The target was the signal recognition particle 9 kDa protein: MVKFRDWDEFSIKGWELATNNPESTRWLLKWNSHRGEFKVKVTSAKQTYTYSLSNFEAEFNKVKQFSLTMTRLLSHSEESKKTKKKQRSRQ

The starting binder was a nanobody (VHH): DVQLQASGGGSVQAGGSLRLSCVASQNITDDDLMGWYRQVPGSQRERVALIWRRVTSYAGSVEGRFTISRDNAKNSIYLQMNNLKPEDSAVYYCRAFLSGNYWGQGTQVTVSS

The site considered here was mostly helical, with hydrophobic target residues (I12, W15, L68, L73) among acidic ones (D8, E9, E16, E79), polar ones such as T19 and T69, and the basic R72. All structures and changes in binding came from a structure prediction model, not from experiment. Each mutant was made from the best design so far, called the parent, and compared with it. Numbering is sequential along each chain, and all mutations were in the nanobody.

## Mutant 1

L50D+I51M+W52L+N101R altered CDR2 and CDR3 of the starting design, which the model could not place reliably on the target. The modelled interaction got weaker. The mutant had no dependable pose either, so contacts could not explain the loss.

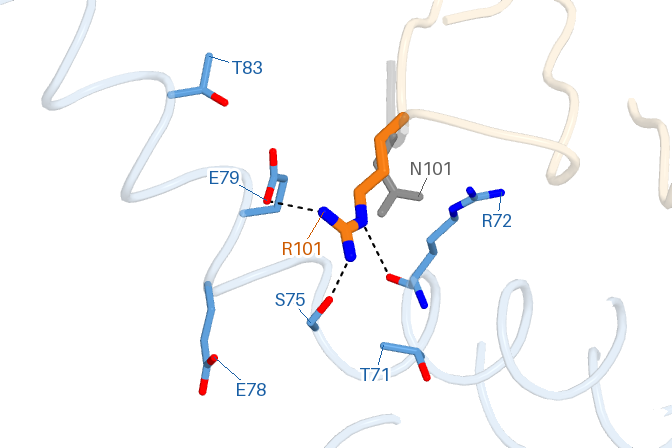
N101R near target R72, E78 and E79, with the old side chain gray, the new one orange and target residues blue. Only one of the repeated predictions is pictured each time, with dashes for its possible hydrogen bonds; some don't hold up in repeat predictions, and the text doesn't count them.

## Mutant 2

L50I+T56I+R95W+L98F made the same loops more hydrophobic, again at positions with no established contacts. By the model, this mutant was less likely to bind. Its placement remained uncertain, and the starting design was kept.

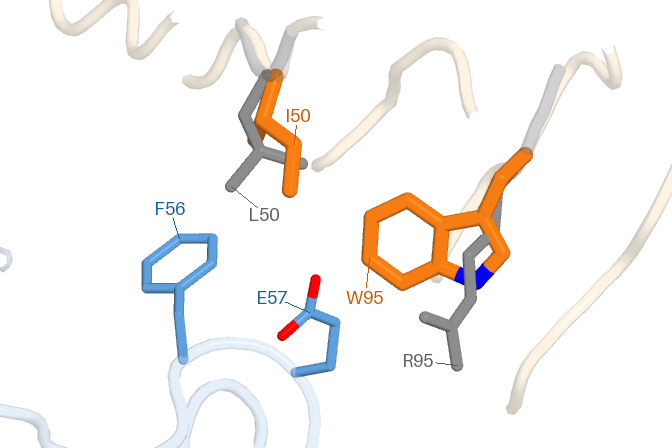
L50I and R95W, shown with target F56 and E57.

## Mutant 3

R54K+Y58L+F97H+G100Q changed two residues each in CDR2 and CDR3, none with a known partner. The modelled interface improved greatly, and this mutant became the parent.

A defined pose emerged, with binder H97 against target L73, and binder Q100 against target H76, to which it made a backbone hydrogen bond. Binder L58 only grazed target E16, and K54 had no stable partner. The contacts pointed toward CDR3, although this comparison could not separate the four mutations.

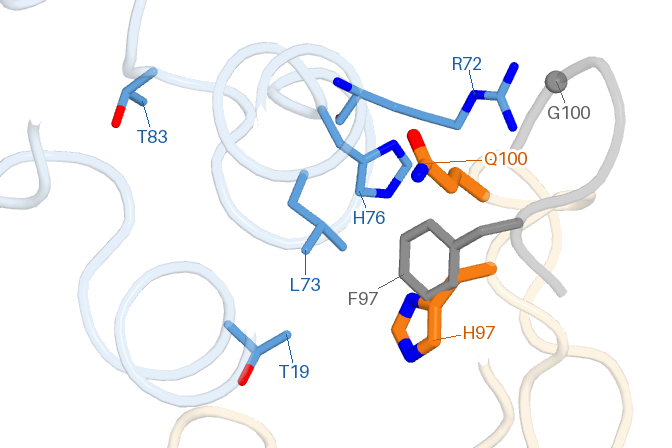
F97H and G100Q, shown with target R72, L73 and H76.

## Mutant 4

I51W enlarged a CDR2 residue that only brushed target I12. It was expected to reduce affinity sharply, and no reliable pose remained. This position usually faces a nanobody's core, so tryptophan may have distorted the loop.

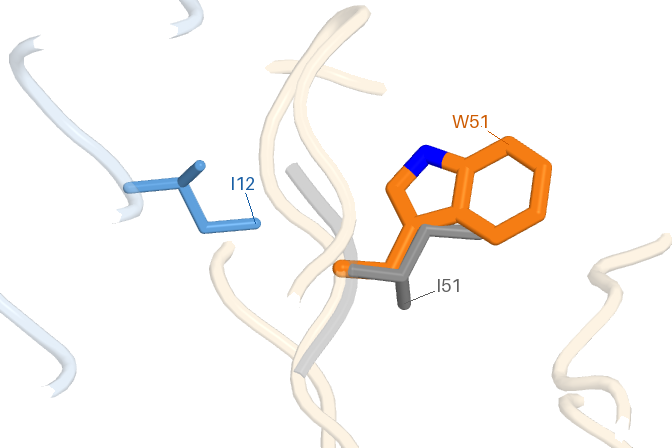
I51W, shown with target I12.

## Mutant 5

L33M+L50G+S57R+H97K involved all three CDRs. In the parent, L33 lay against target W15 and L73, H97 against L73, and L50 and S57 against I12 and E16, with the serine hydrogen-bonded to E16. The modelled interaction got much weaker, and the pose became uncertain. Glycine may have removed useful packing, while the long cationic side chains may have fitted poorly beside hydrophobic partners.

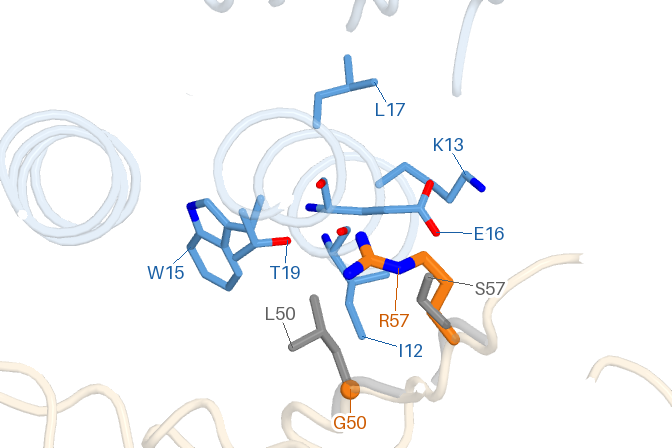
S57R and L50G, shown with target I12, W15 and E16.

## Mutant 6

In W52F+R53N+Q100R+N101D, the replaced W52 had rested on target D8, S11 and W15, and R53 had formed a salt bridge with D8. Binder Q100 and N101 had hydrogen-bonded to target H76. The mutant was expected to be a far weaker binder and could not be placed reliably. Losing the salt bridge was one plausible cause, since asparagine carries no charge.

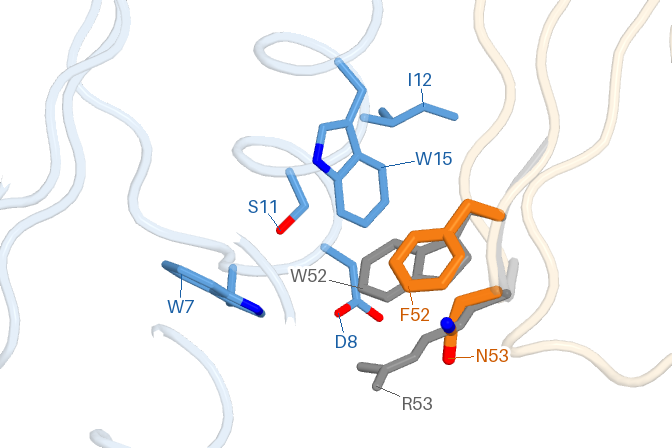
W52F and R53N, shown with target D8, S11 and W15.

## Mutant 7

L33R+L50F+R53N+R95S replaced the residues contacting target W15 and L73, I12 and E16, D8, and H76, respectively. The modelled interface deteriorated severely, leaving no trustworthy pose. A charge at the hydrophobic contact of position 33 could have compounded the loss of both original arginines.

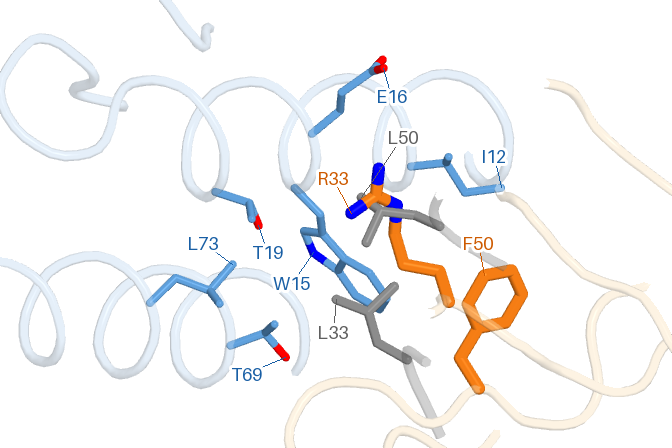
L33R and L50F, shown with target I12, W15, E16 and L73.

## Mutant 8

L50F+R53F+T56V+R95S again changed the partners of target I12, E16, D8 and H76, along with T56, which skimmed I12. By the model, binding was far less likely, and the pose was unresolved. Keeping binder L33 was thus not enough, perhaps because the arginines' polar contacts were again missing.

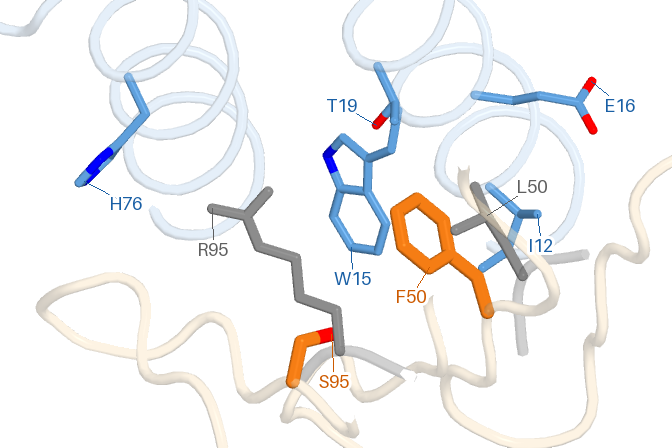
L50F and R95S, shown with target I12, E16 and H76.

## Mutant 9

L50Y+R95Q+L98I+N101R altered packing on target I12 and E16, hydrogen bonds from R95 and N101 to target H76, and a glancing contact of L98 with target R72. A large reduction in affinity was expected.

The nanobody adopted a different pose. Its Y50 lay on target W15 and hydrogen-bonded to T69, while its R101 formed salt bridges with target D6 and D8. These contacts apparently did not compensate for the arrangement they replaced.

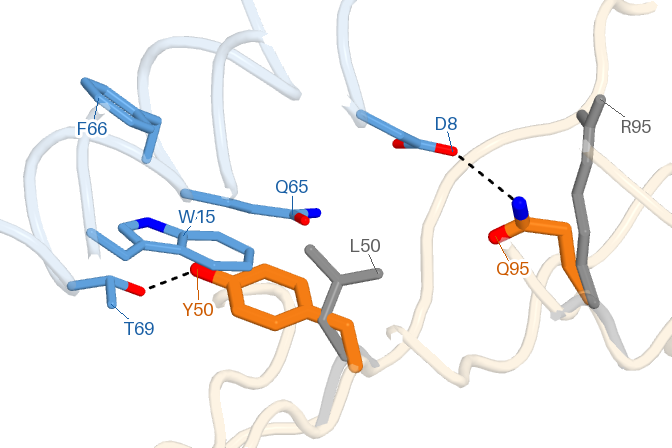
L50Y and R95Q, shown with target D8, W15 and T69.

## Mutant 10

T29S+W52F+Q100G+N101G shrank the aromatic residue on target D8, S11 and W15 and replaced two partners of target H76. Binder T29 had no lasting contact. The modelled interaction got stronger, and the mutant became the parent.

In a shifted pose, F52 kept the tryptophan's partners and also reached target I12, while S29 and both glycines made no stable contact. The smaller ring or a more flexible CDR3 may have let the surfaces settle together. W52F was therefore acceptable in this combination, which cast suspicion on the other changes in mutant 6.

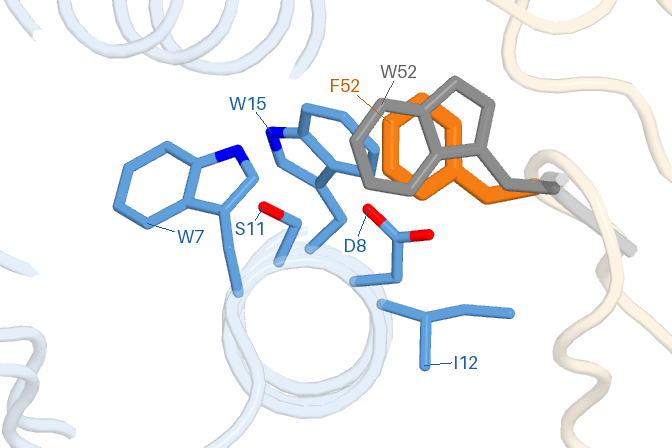
W52F, shown with target D8, S11, I12 and W15.

## Mutant 11

L33Y+S57G+L98N+S99D changed L33, now against target W15 and T69, and S57, still on target I12 and E16. Binder L98 and S99 lightly touched target R72. The result was expected to be a much weaker binder. It moved to another surface, with Y33 against target F56, E57 and F60. Tyrosine's bulk or the lost serine hydrogen bond may have disfavored the parent's site.

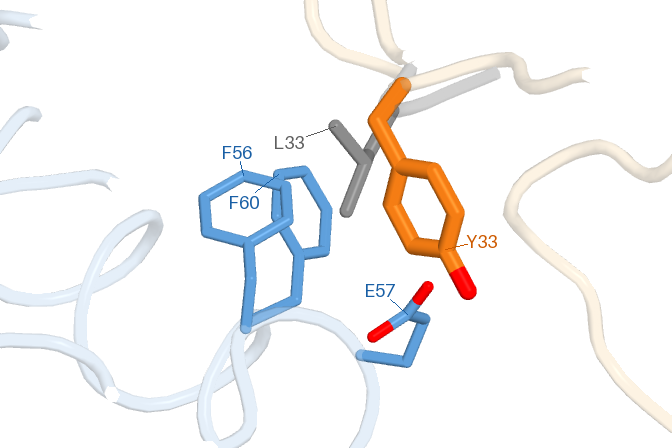
L33Y, shown with target F56, E57 and F60.

## Mutant 12

L33I+F52Q+V55I+S57W reshaped the group covering target I12 and W15, including V55, which sat against target D8, E9 and I12. The modelled interface deteriorated greatly, and no clear pose survived. Glutamine probably replaced the aromatic packing poorly, and tryptophan may have crowded the space that serine had occupied.

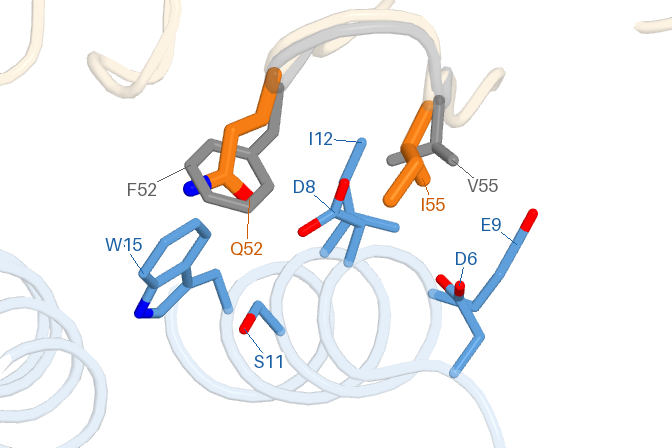
F52Q and V55I, shown with target D8, E9, I12 and W15.

## Mutant 13

F52R+R53H+V55N+G101I changed the CDR2 residues around target D8 and I12, plus the non-contacting G101. The model made this mutant far less likely to bind and gave it no dependable placement. Polar residues at 52 and 55 likely gave up hydrophobic packing, and a mostly neutral histidine would be a poor salt-bridge partner for D8.

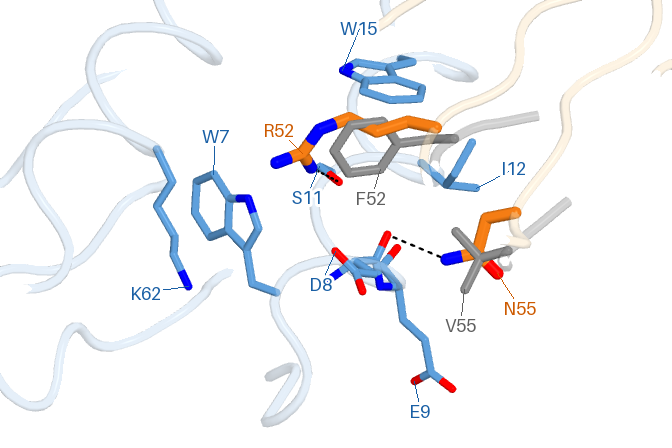
F52R and V55N, shown with target D8, E9, I12 and W15.

## Mutant 14

L50E+V55I+L98V+Y102K altered two residues on target I12, one at the edge of target R72, and Y102, which had no regular partner. It was expected to reduce affinity greatly, and the pose became indeterminate. Because L50 had also touched target E16, glutamate there may have introduced charge repulsion.

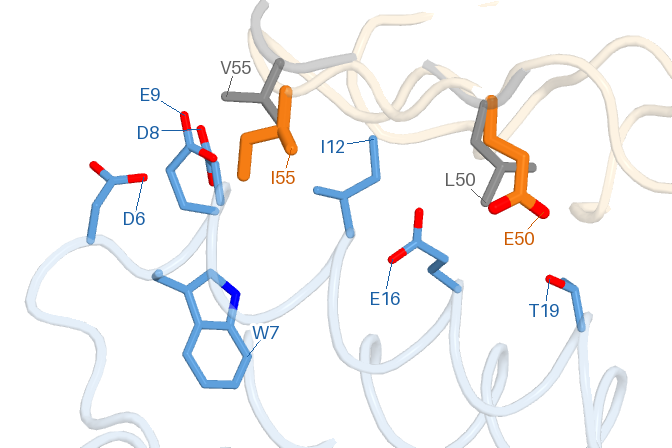
V55I and L50E, shown with target D8, E9, I12 and E16.

## Mutant 15

M34L changed a CDR1 residue with no persistent target contact. The mutant was expected to be a stronger binder and became the parent. L34 made no stable contact either, so the contacts did not explain the gain. This position normally points inward, and leucine may have helped to support the neighboring L33.

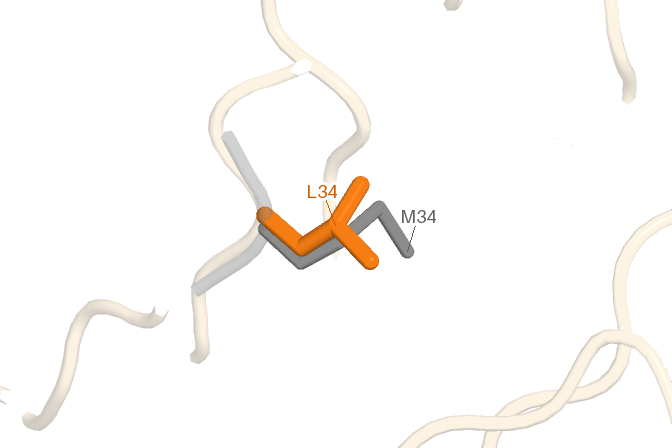
M34L, with no target residue close enough to be drawn.

## Mutant 16

In L58Y+H97F+G100R+G101D, the replaced H97 had lain against target L73 and G100 had grazed target R72, while L58 and G101 lacked stable partners. The modelled interaction got much weaker.

F97 contacted target T69 and L73, the other new residues made only marginal contacts, and binder R53 gained packing on target D8. However, binder L33 lost target T69, and framework R47 lost its hydrogen bonds to target T19 and N20. These losses may have outweighed the added packing.

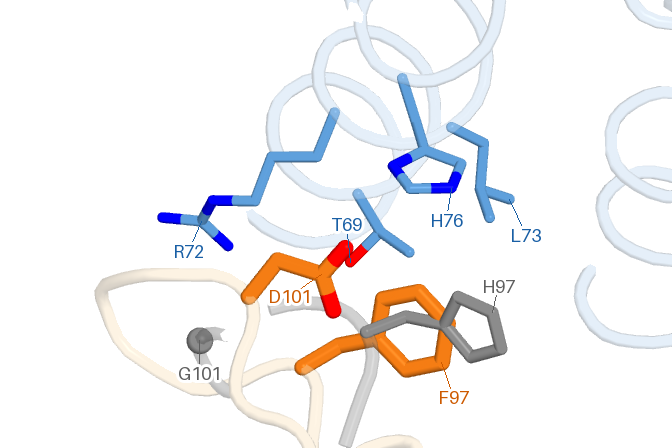
H97F and G101D, shown with target T69, R72, L73 and H76.

## Mutant 17

H97F alone restored the starting residue at the contact with target L73. The modelled interface deteriorated sharply, although phenylalanine still lay against L73. This isolated a preference for histidine and suggested that position 97 had contributed to both the gain in mutant 3 and the loss in mutant 16. Histidine's smaller, polar ring may have fitted better, but the contacts did not reveal why.

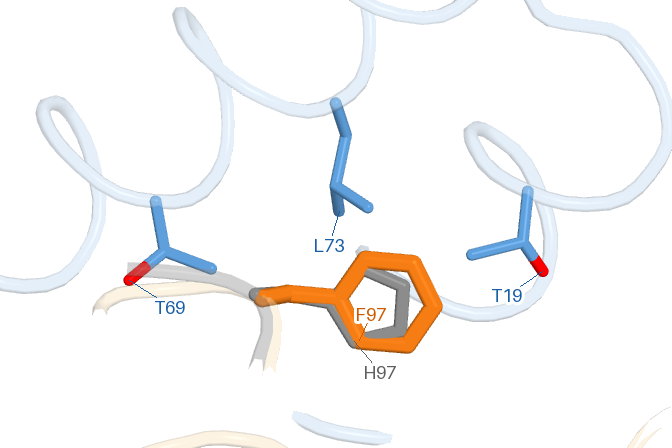
H97F, shown with target T19, T69 and L73.

## What the predictions favored

Mutant 15 was the best design and was expected to be a far stronger binder than the start. It carried T29S+M34L+W52F+R54K+Y58L+F97H+N101G, with position 100 back at glycine.

Its sequence was: DVQLQASGGGSVQAGGSLRLSCVASQNISDDDLLGWYRQVPGSQRERVALIFRKVTSLAGSVEGRFTISRDNAKNSIYLQMNNLKPEDSAVYYCRAHLSGGYWGQGTQVTVSS

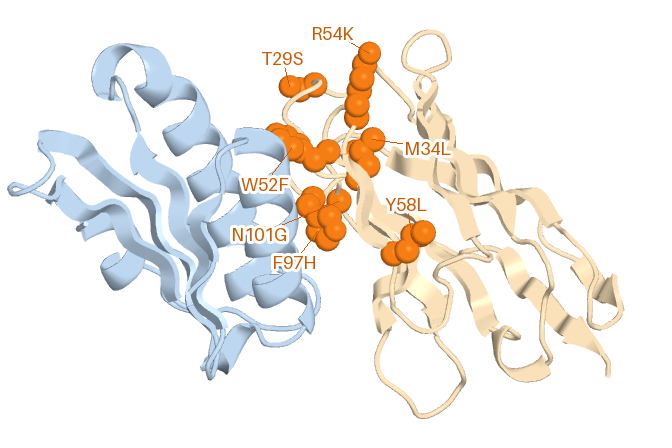
The final complex, with the target pale blue, the binder pale orange and side chains that differ from the start as orange spheres.

The predictions favored moderately sized hydrophobic side chains over target I12 and W15, supplied by binder L33, L50, F52 and V55. Around them, binder R47, R53 and R95 formed salt bridges with target E16, D8 and E79, respectively, and the small S57 hydrogen-bonded to E16. These roles were inferred from contacts and combined mutations, and R47 was never varied.

Single mutations gave the firmest evidence, favoring histidine over phenylalanine at 97, leucine over methionine at 34, and isoleucine over tryptophan at 51. The hydrogen bonds from positions 100 and 101 appeared dispensable. The model disfavored combinations that put charges or polar groups into the hydrophobic cluster, enlarged or removed the side chain at 57, or gave up the arginines at 53 and 95.